# Nanobody variants against a DUF5329 domain-containing protein

The target is a DUF5329 domain-containing protein from Pseudomonadota.

Target sequence: MKRTLSTILFSLACGLSAAAPAPAPVRAEIDALLARLQASGCQFNRNGTWHSAADARNHLLRKLDYLEDKGKVQSTEQFIALAASGSSSSGKPYKVRCGAQVEAVDSAAWLGSELAAIRAGKRG

Starting nanobody (VHH), numbered sequentially along the chain: EVQLVESGGGLVQPGRSLTLSCAASGFTLSGPLVGWYRQAPGKQRELVAAIAVDFASYADSVKGRFTISRDNAKNSIYLQMNSLRPEDTALYYCAAQESGFSRRYWGQGTQVTVSS

Predicted structure:
């Protein structure tokens, strides 16, 4: 059986990093997650500054575009970890607080809870 | 009926370790944000640690010393508290909240006292 190989040629392109939109099921989960975030009325802290839910959604959409350009969104958990966990330069986690509650929790944990609800078919 | 029951509190010397447990009934801990809060006398209740899915959150004062974990088969969460300090003295509460803005459920609390 002949190798067609032509195969060989693709070895040289190995390591090419190409833009890749999130897979459709993953993008649907991210869209639902961001809709829940915007509807929450919670405040979101980045690097010491509290932002509205609408501002936080817009920030995460910009991070999604950036990560898709690098091919880095293969699961919703990967998106949460890379975009919503914290500042890569300071290591400081992003925080969220909701309602009359003044206690903040890491945004990644809050988003993880909302993701679990999406997968269970619950409406928040 | 939802119940959260904490255990494992006690009197310990500084530098020692303690493990808190919280068992839930009437409520499944695998999806919601669940965690530990503490309240020292004269202070506001504060978040110590919380977990949802694979994401944990810690108060700055306990990072590196405390670890939250969840055992879904036992419907329980744990708080491993290492290198305890006198300022960790507080009543520790387990709490759970379903997604969105549903009511948070609280346990009765377990006392941790760190003293020479």
């Amino acid at each position: 059986m002949k190798r067609t190989l032509s195969t060989i040629l693709f070895s040289l392109a190995c390591g090419l990093s190409a833009a890749a939109p999130a897979p459709a099921p993953v993008r649907a989960e991210i869209d639902a997650l961001l809709a829940r975030l915007q509807a929450s009325g919670c405040q979101f802290n980045r690097n010491g500054t509290w932002h509205s839910a609408a501002d936080a959604r817009n920030h995460l959409l910009r991070k999604l575009d950036y990560l898709e350009d690098k091919g880095k969104v293969q699961s919703t958990e990967q998106f949460i970890a890379l975009a919503a966990s914290g500042s890569s330069s300071s290591g400081k986690p992003y925080k969220v607080r909701c309602g009359a509650q003044v206690e903040a929790v890491d945004s990644a944990a809050w988003l993880g809870s909302e993701l679990a609800a999406i997968r269970a078919g619950k409406r928040g | 009926e939802v119940q959260l029951v904490e255990s494992g509190g006690g009197l310990v010397q500084p530098g020692r370790s303690l493990t808190l447990s919280c068992a839930a009934s009437g409520f499944t801990l695998s999806g919601p944000l669940v965690g530990w809060y503490r309240q020292a006398p004269g202070k506001q209740r504060e978040l110590v640690a919380a977990i949802a899915v694979d994401f944990a959150s810690y108060a700055d004062s306990v990072k590196g010393r405390f670890t939250i974990s969840r055992d879904n088969a036992k419907n329980s969460i744990y708080l491993q508290m290492n290198s305890l300090r006198p300022e960790d003295t507080a009543l520790y509460y387990c709490a759970a909240q379903e997604s969105g803005f549903s009511r948070r459920y609280w346990g009765q609390g377990t006392q941790v006292t760190v003293s020479s």

All structures and outcomes here are computed rather than measured, with each mutation's effect judged by comparing predicted interfaces.

Variant 1. Bearing Ala56Asn, the binder is predicted to bind far less strongly than the starting design, which remains the template (the best design so far). Ala56, in the binder's CDR2 loop, only grazes the target's Asp106. With asparagine there, the binder has no reliable modelled position on the target, and the faint original contact does not explain so large an effect.

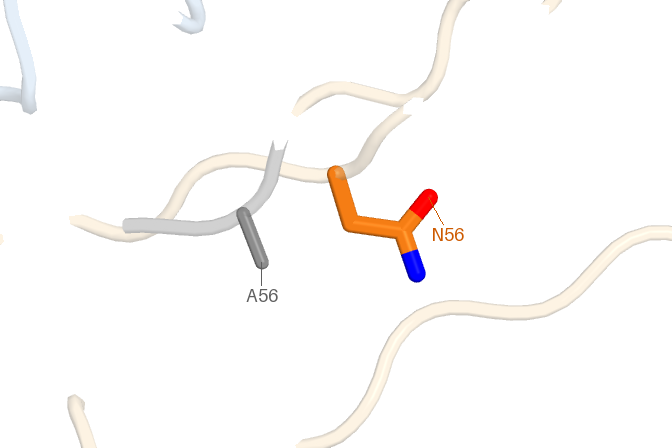
Ala56Asn, with the old side chain in gray and the new one in orange; target residues, blue in close-ups, are too distant to appear here. Throughout, dashed lines are the polar contacts of just the one model drawn; some don't hold up in repeat predictions, and the text doesn't count them.

Variant 2. Swapped into the template, Leu33Ile severely impairs predicted binding and is dropped. Leu33, in CDR1, rests against the target's Val105 and Ala109, and its backbone hydrogen-bonds to the target's Ser113. The isoleucine variant yields no trustworthy complex. The two side chains match in size and are both hydrophobic, so shape is the likely cause: isoleucine branches right beside the backbone and may crowd it.

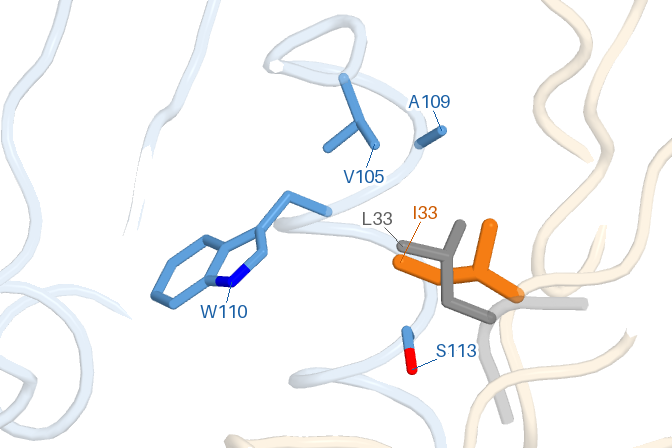
Leu33Ile with the target's Val105, Ala109, Trp110 and Ser113.

Variant 3. With Gly100Ser, the binder's predicted hold on the target tightens. Gly100, in CDR3, offers only a backbone hydrogen bond to the target's Glu114. Serine keeps that bond, adds a side-chain hydrogen bond to Glu114 and lies against the target's Trp110. Next door, the binder's Phe101 gains contact with the target's Arg36, Ala39 and Gly124. A small hydroxyl group suits a carboxylate partner, and replacing a flexible glycine may also steady the loop. Ser100 joins the template.

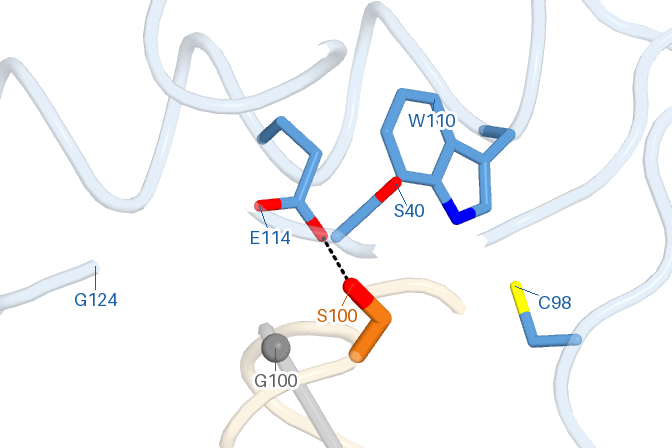
Gly100Ser with the target's Ser40, Cys98, Trp110, Glu114 and Gly124.

Variant 4. For Ala56Lys, the computed binding verdict is favorable, and Lys56 is carried forward. Like alanine, lysine only brushes the target's Asp106, while the binder's Val53 eases away from the target's Gly112, so direct contacts do not account for the gain. A longer-range attraction to the negative Asp106, which neither alanine nor asparagine could offer, is one possibility.

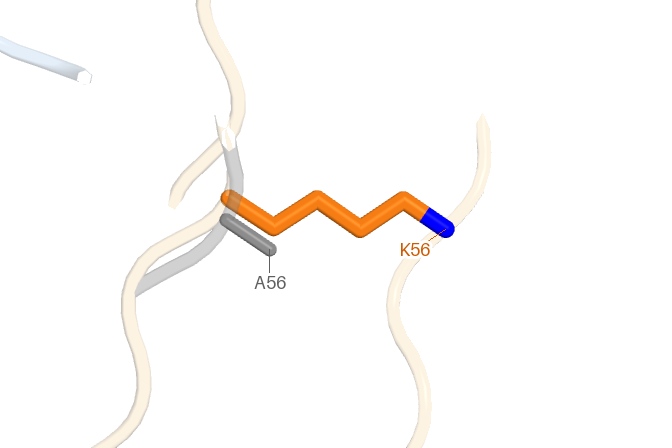
Ala56Lys, with no target residue near enough to be drawn.

Variant 5. If Val53Ile is made, the binder is expected to bind better. Valine at this CDR2 position hardly reaches the target's Gly112 and Ala116, whereas isoleucine settles against both and against Leu115 as well. Its extra carbon probably fills space over the small residues of this target helix. Elsewhere, the binder's Leu33 recovers its backbone bond to the target's Ser113, and the binder's Ala52 and Phe55 pick up contact with the target's Gly112 and Ala81, respectively. The template now carries Val53Ile + Ala56Lys + Gly100Ser.

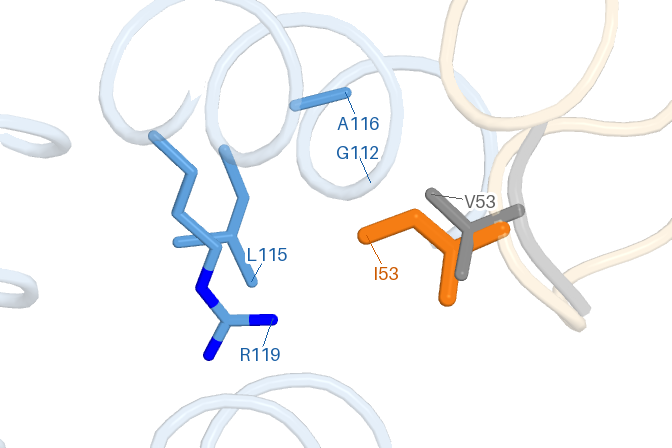
Val53Ile with the target's Gly112, Leu115, Ala116 and Arg119.

Variant 6. Following Leu33Pro, the binder is predicted to bind far less tightly than the template, which keeps leucine. Proline touches the target's Ser113 but gives up the backbone hydrogen bond to it, along with the packing against Ala109. The binder's Tyr37, Ala52 and Ile53 also lose their packing with the target's Glu103, Ala109 and Leu115, respectively. Proline's ring restricts the backbone and removes its amide hydrogen, which plausibly upsets the fit well beyond CDR1.

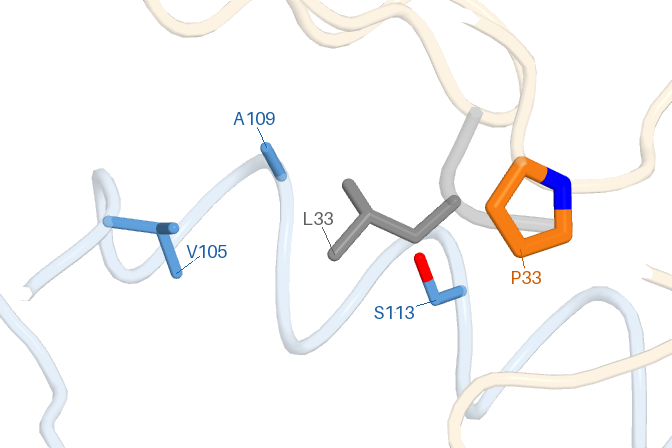
Leu33Pro with the target's Val105, Ala109 and Ser113.

Variant 7. Carrying Pro32Val, the binder has much weaker modelled binding, and the mutation is set aside. Pro32, in CDR1, skims the target's Ser113 and Ala116, while valine skims only Ser113. That small difference hardly explains the result. Proline may instead hold the loop in a shape that presents the neighboring Leu33.

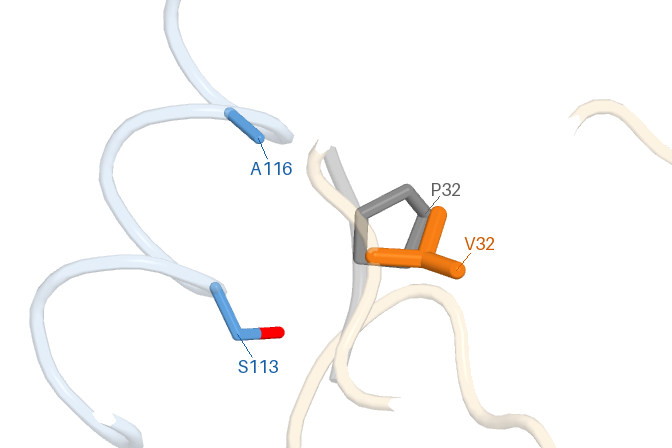
Pro32Val with the target's Ser113 and Ala116.

Variant 8. Introduced into the template, Ser99Ala sharply reduces predicted binding and is not kept. Either residue at this CDR3 position makes only light contact with the target's Arg36, Ser113, Glu114 and Ala117. The losses appear elsewhere: the binder's Ser100, Phe101 and Ala52 no longer pack against the target's Trp110, Arg36 and Ala109, respectively. This suggests that the Ser99 hydroxyl helps arrange the loop for its neighbors.

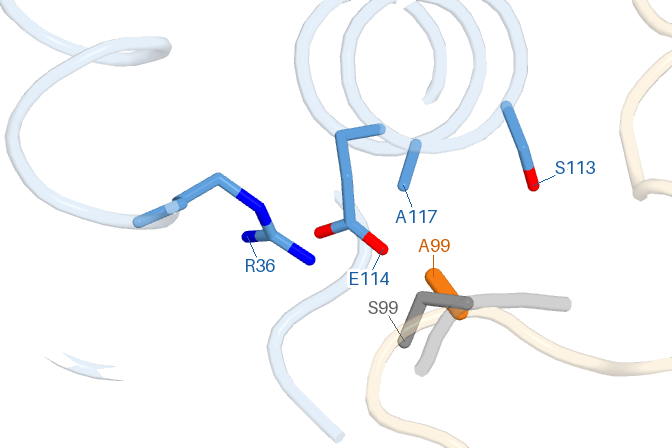
Ser99Ala with the target's Arg36, Ser113, Glu114 and Ala117.

Variant 9. With Leu33Val, the modelled hold on the target loosens greatly, so leucine stays. Valine sits against the target's Ser113 but lacks leucine's backbone bond to that residue and its packing with the target's Ala109. Isoleucine, proline and valine all put bulk close to the main chain, so this position seems to need a side chain that branches farther out.

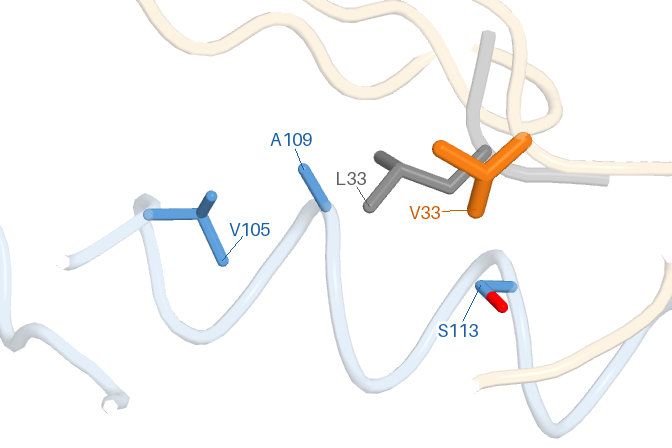
Leu33Val with the target's Val105, Ala109 and Ser113.

Variant 10. For Phe55Met, the predicted effect on binding is strongly unfavorable, and the template is unchanged. Phe55, in CDR2, covers a helical patch of the target formed by Glu77, Ile80, Ala81, Ala108, Ala109 and Gly112. Methionine retains most of these partners but loses Ala81 and Gly112. A slim, flexible chain probably cannot fill this largely nonpolar surface as a broad, rigid ring does.

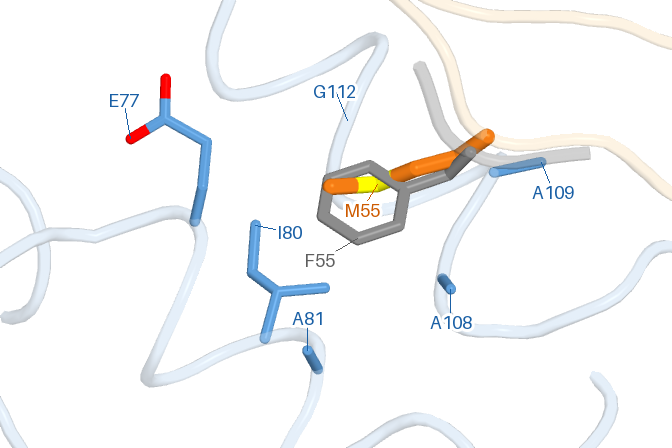
Phe55Met with the target's Glu77, Ile80, Ala81, Ala108, Ala109 and Gly112.

Variant 11. If Ser57Tyr is made, the binder is expected to bind far worse, so serine is retained. Ser57, in CDR2, nestles against Asp106 in a target loop and hydrogen-bonds to both its backbone and its side chain. The tyrosine variant cannot be placed on the target with confidence. Tyrosine also has a hydroxyl, but its ring likely carries that group too far out and needs more room than the site allows.

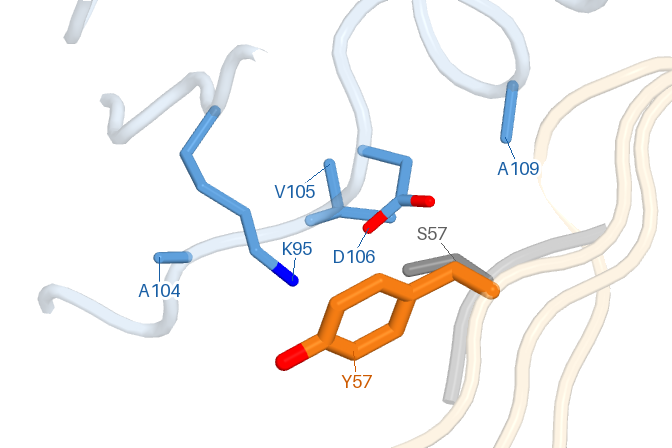
Ser57Tyr laid onto the template's pose, with the target's Lys95, Ala104, Val105, Asp106 and Ala109.

Variant 12. Following Phe101Tyr, computed binding is far weaker, and the mutation is discarded. Phe101, in CDR3, lies along a target helix at Arg36, Ala39 and Ser40. Tyrosine loses that packing and meets the target's C-terminal Gly124 instead. The added hydroxyl may not fit against the helix, displacing the whole ring.

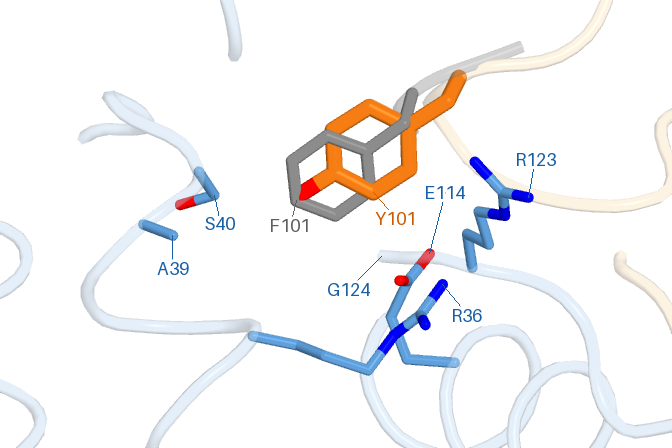
Phe101Tyr with the target's Arg36, Ala39, Ser40, Glu114, Arg123 and Gly124.

Variant 13. Bearing Ser57Asp, the binder is predicted to bind much less strongly, and the template stands. No dependable bound arrangement emerges, so the new contacts are unknown. Aspartate would put a negative charge where serine hydrogen-bonds to the target's Asp106, making repulsion and the loss of a hydrogen-bond donor plausible causes.

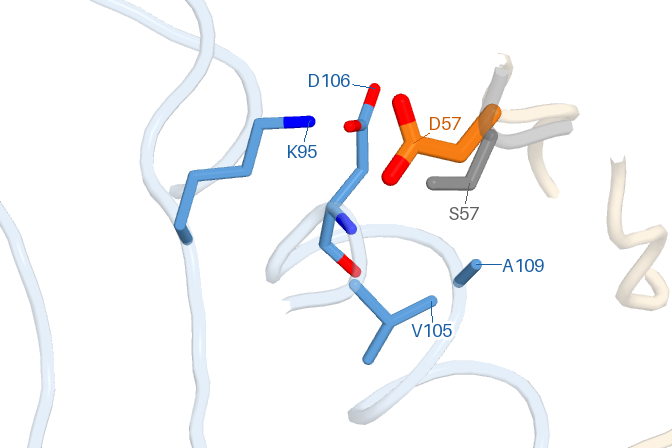
Ser57Asp laid onto the template's pose, with the target's Lys95, Val105, Asp106 and Ala109.

Variant 14. Swapped into the template, Tyr58Glu leaves predicted binding about the same and is not adopted. Tyr58, in CDR2, has only a glancing contact with the target's Lys95, and glutamate is similarly remote from the target's Lys95 and Asp106. It forms no salt bridge with the lysine, and the position appears to contribute little.

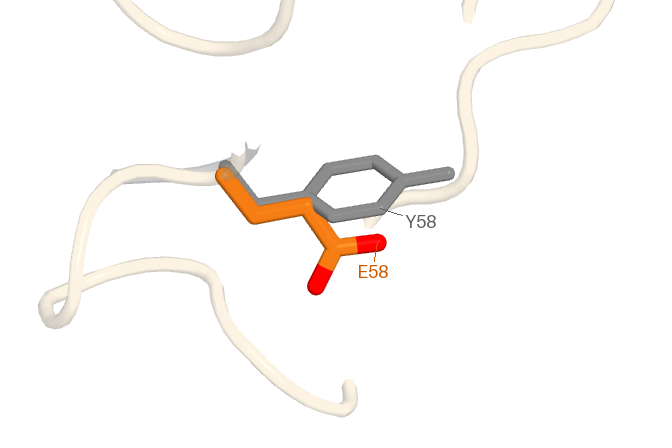
Tyr58Glu, with no target residue close enough to be shown.

Variant 15. With Ser57Asn, the predicted grip on the target slackens markedly, and serine stays. Asparagine touches the target's Val105 and Asp106 and still bonds to the Asp106 backbone, but the bond to the Asp106 side chain is gone. The binder's Tyr37 also stops packing against the target's Glu103. A like-charge pairing between the binder's Lys63 and the target's Lys95 disappears too, without making up for the losses. The larger amide apparently cannot reproduce serine's close fit.

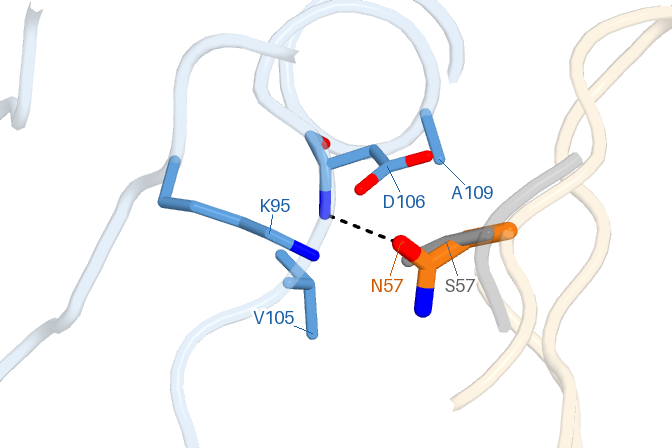
Ser57Asn with the target's Lys95, Val105, Asp106 and Ala109.

Variant 16. For Glu98Lys, the computed binding verdict is roughly neutral, and the template keeps glutamate. Both side chains at this CDR3 position only graze the target's Ser113 and Ala117. Neither has a charged contact on the target, which may be why reversing the charge matters so little.

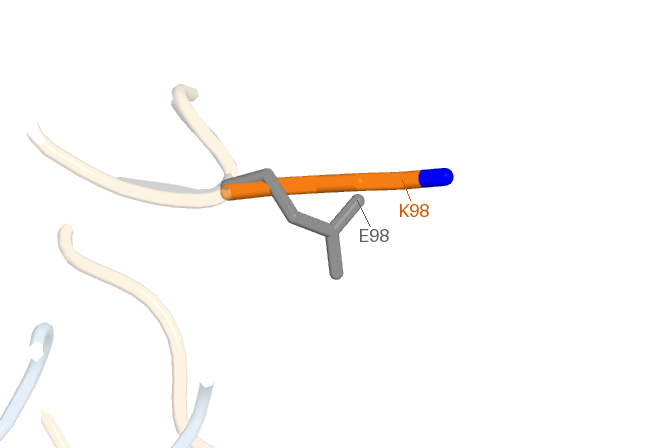
Glu98Lys, with no target residue within drawing distance.

Variant 17. If Arg104Asn is made, the binder is predicted to bind far worse, so arginine remains. Arg104, in CDR3, forms a salt bridge with Glu103 in a target loop, whereas asparagine makes no lasting contact with the target. It presumably lacks both the reach and the positive charge that this pairing needs.

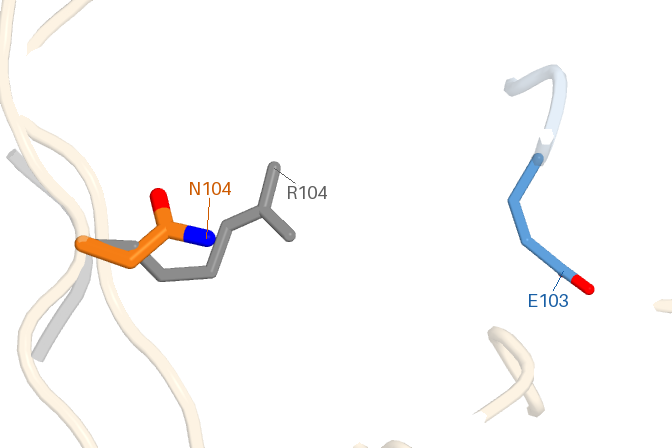
Arg104Asn with the target's Glu103.

Variant 18. Following Ser57Ile, the binder is expected to bind much less tightly, and the mutation is left out. The prediction settles on no convincing complex. Isoleucine's side chain cannot make serine's hydrogen bonds to the target's Asp106, and its nonpolar bulk probably crowds this polar site.

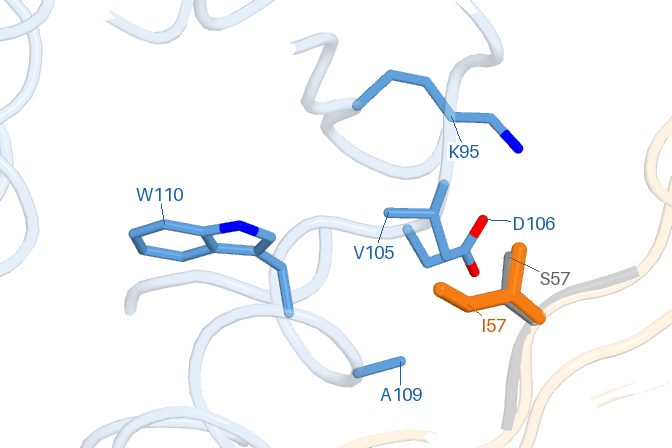
Ser57Ile laid onto the template's pose, with the target's Lys95, Val105, Asp106, Ala109 and Trp110.

Variant 19. Carrying Ser57Thr, the binder has far weaker predicted binding, and the template is retained. Threonine preserves the hydrogen bonds to the backbone and side chain of the target's Asp106, as well as the packing there. It also presses against the target's Ala109, while the binder's Ala52 loses its own contact with that residue. The extra methyl group may nudge CDR2 out of place. Every replacement tried here is larger than serine, which suggests that small size matters even when the hydrogen bonds survive.

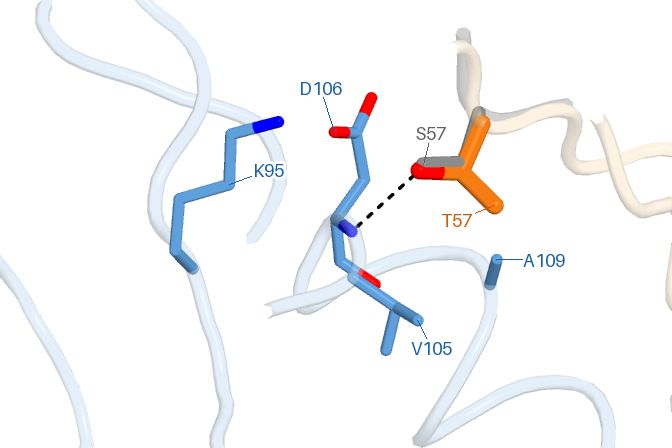
Ser57Thr with the target's Lys95, Val105, Asp106 and Ala109.

The best design overall is variant 5, which carries Val53Ile + Ala56Lys + Gly100Ser. It is predicted to bind far better than the starting design, and its interface is modelled with confidence.

Final sequence: EVQLVESGGGLVQPGRSLTLSCAASGFTLSGPLVGWYRQAPGKQRELVAAIAIDFKSYADSVKGRFTISRDNAKNSIYLQMNSLRPEDTALYYCAAQESSFSRRYWGQGTQVTVSS

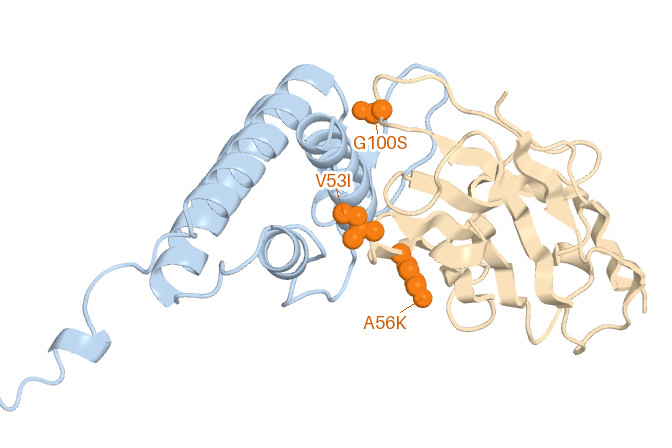
The whole final complex, with the target in pale blue, the binder in pale orange and the side chains from Val53Ile + Ala56Lys + Gly100Ser as orange spheres.

Against this target's helices, the predictions favor closely fitted nonpolar side chains. The binder's Phe55 spans the patch around the target's Ile80 and Ala109, and its Phe101 lies against the target's Arg36, Ala39 and Ser40. The binder's Leu33, Ala52 and Ile53 line the target helix from Ala109 to Ala116, with isoleucine preferred to valine at position 53.

At the target's acidic residues, the predictions favor hydrogen-bond donors and positive charge: serine at binder position 57 for Asp106, serine at 100 for Glu114, and the binder's Arg104 and framework Tyr37 for Glu103. The binder's Pro32, Lys56 and Ser99 are preferred despite little direct contact, whereas positions 58 and 98 each tolerate the one change tried.

The changes to avoid, on these predictions, are larger residues at binder position 57, proline or branching next to the backbone at 33, and asparagine at 56 or 104. Mild-looking mutations also call for caution, since Leu33Ile, Phe55Met, Ser57Thr, Ser99Ala and Phe101Tyr each carry a large predicted cost.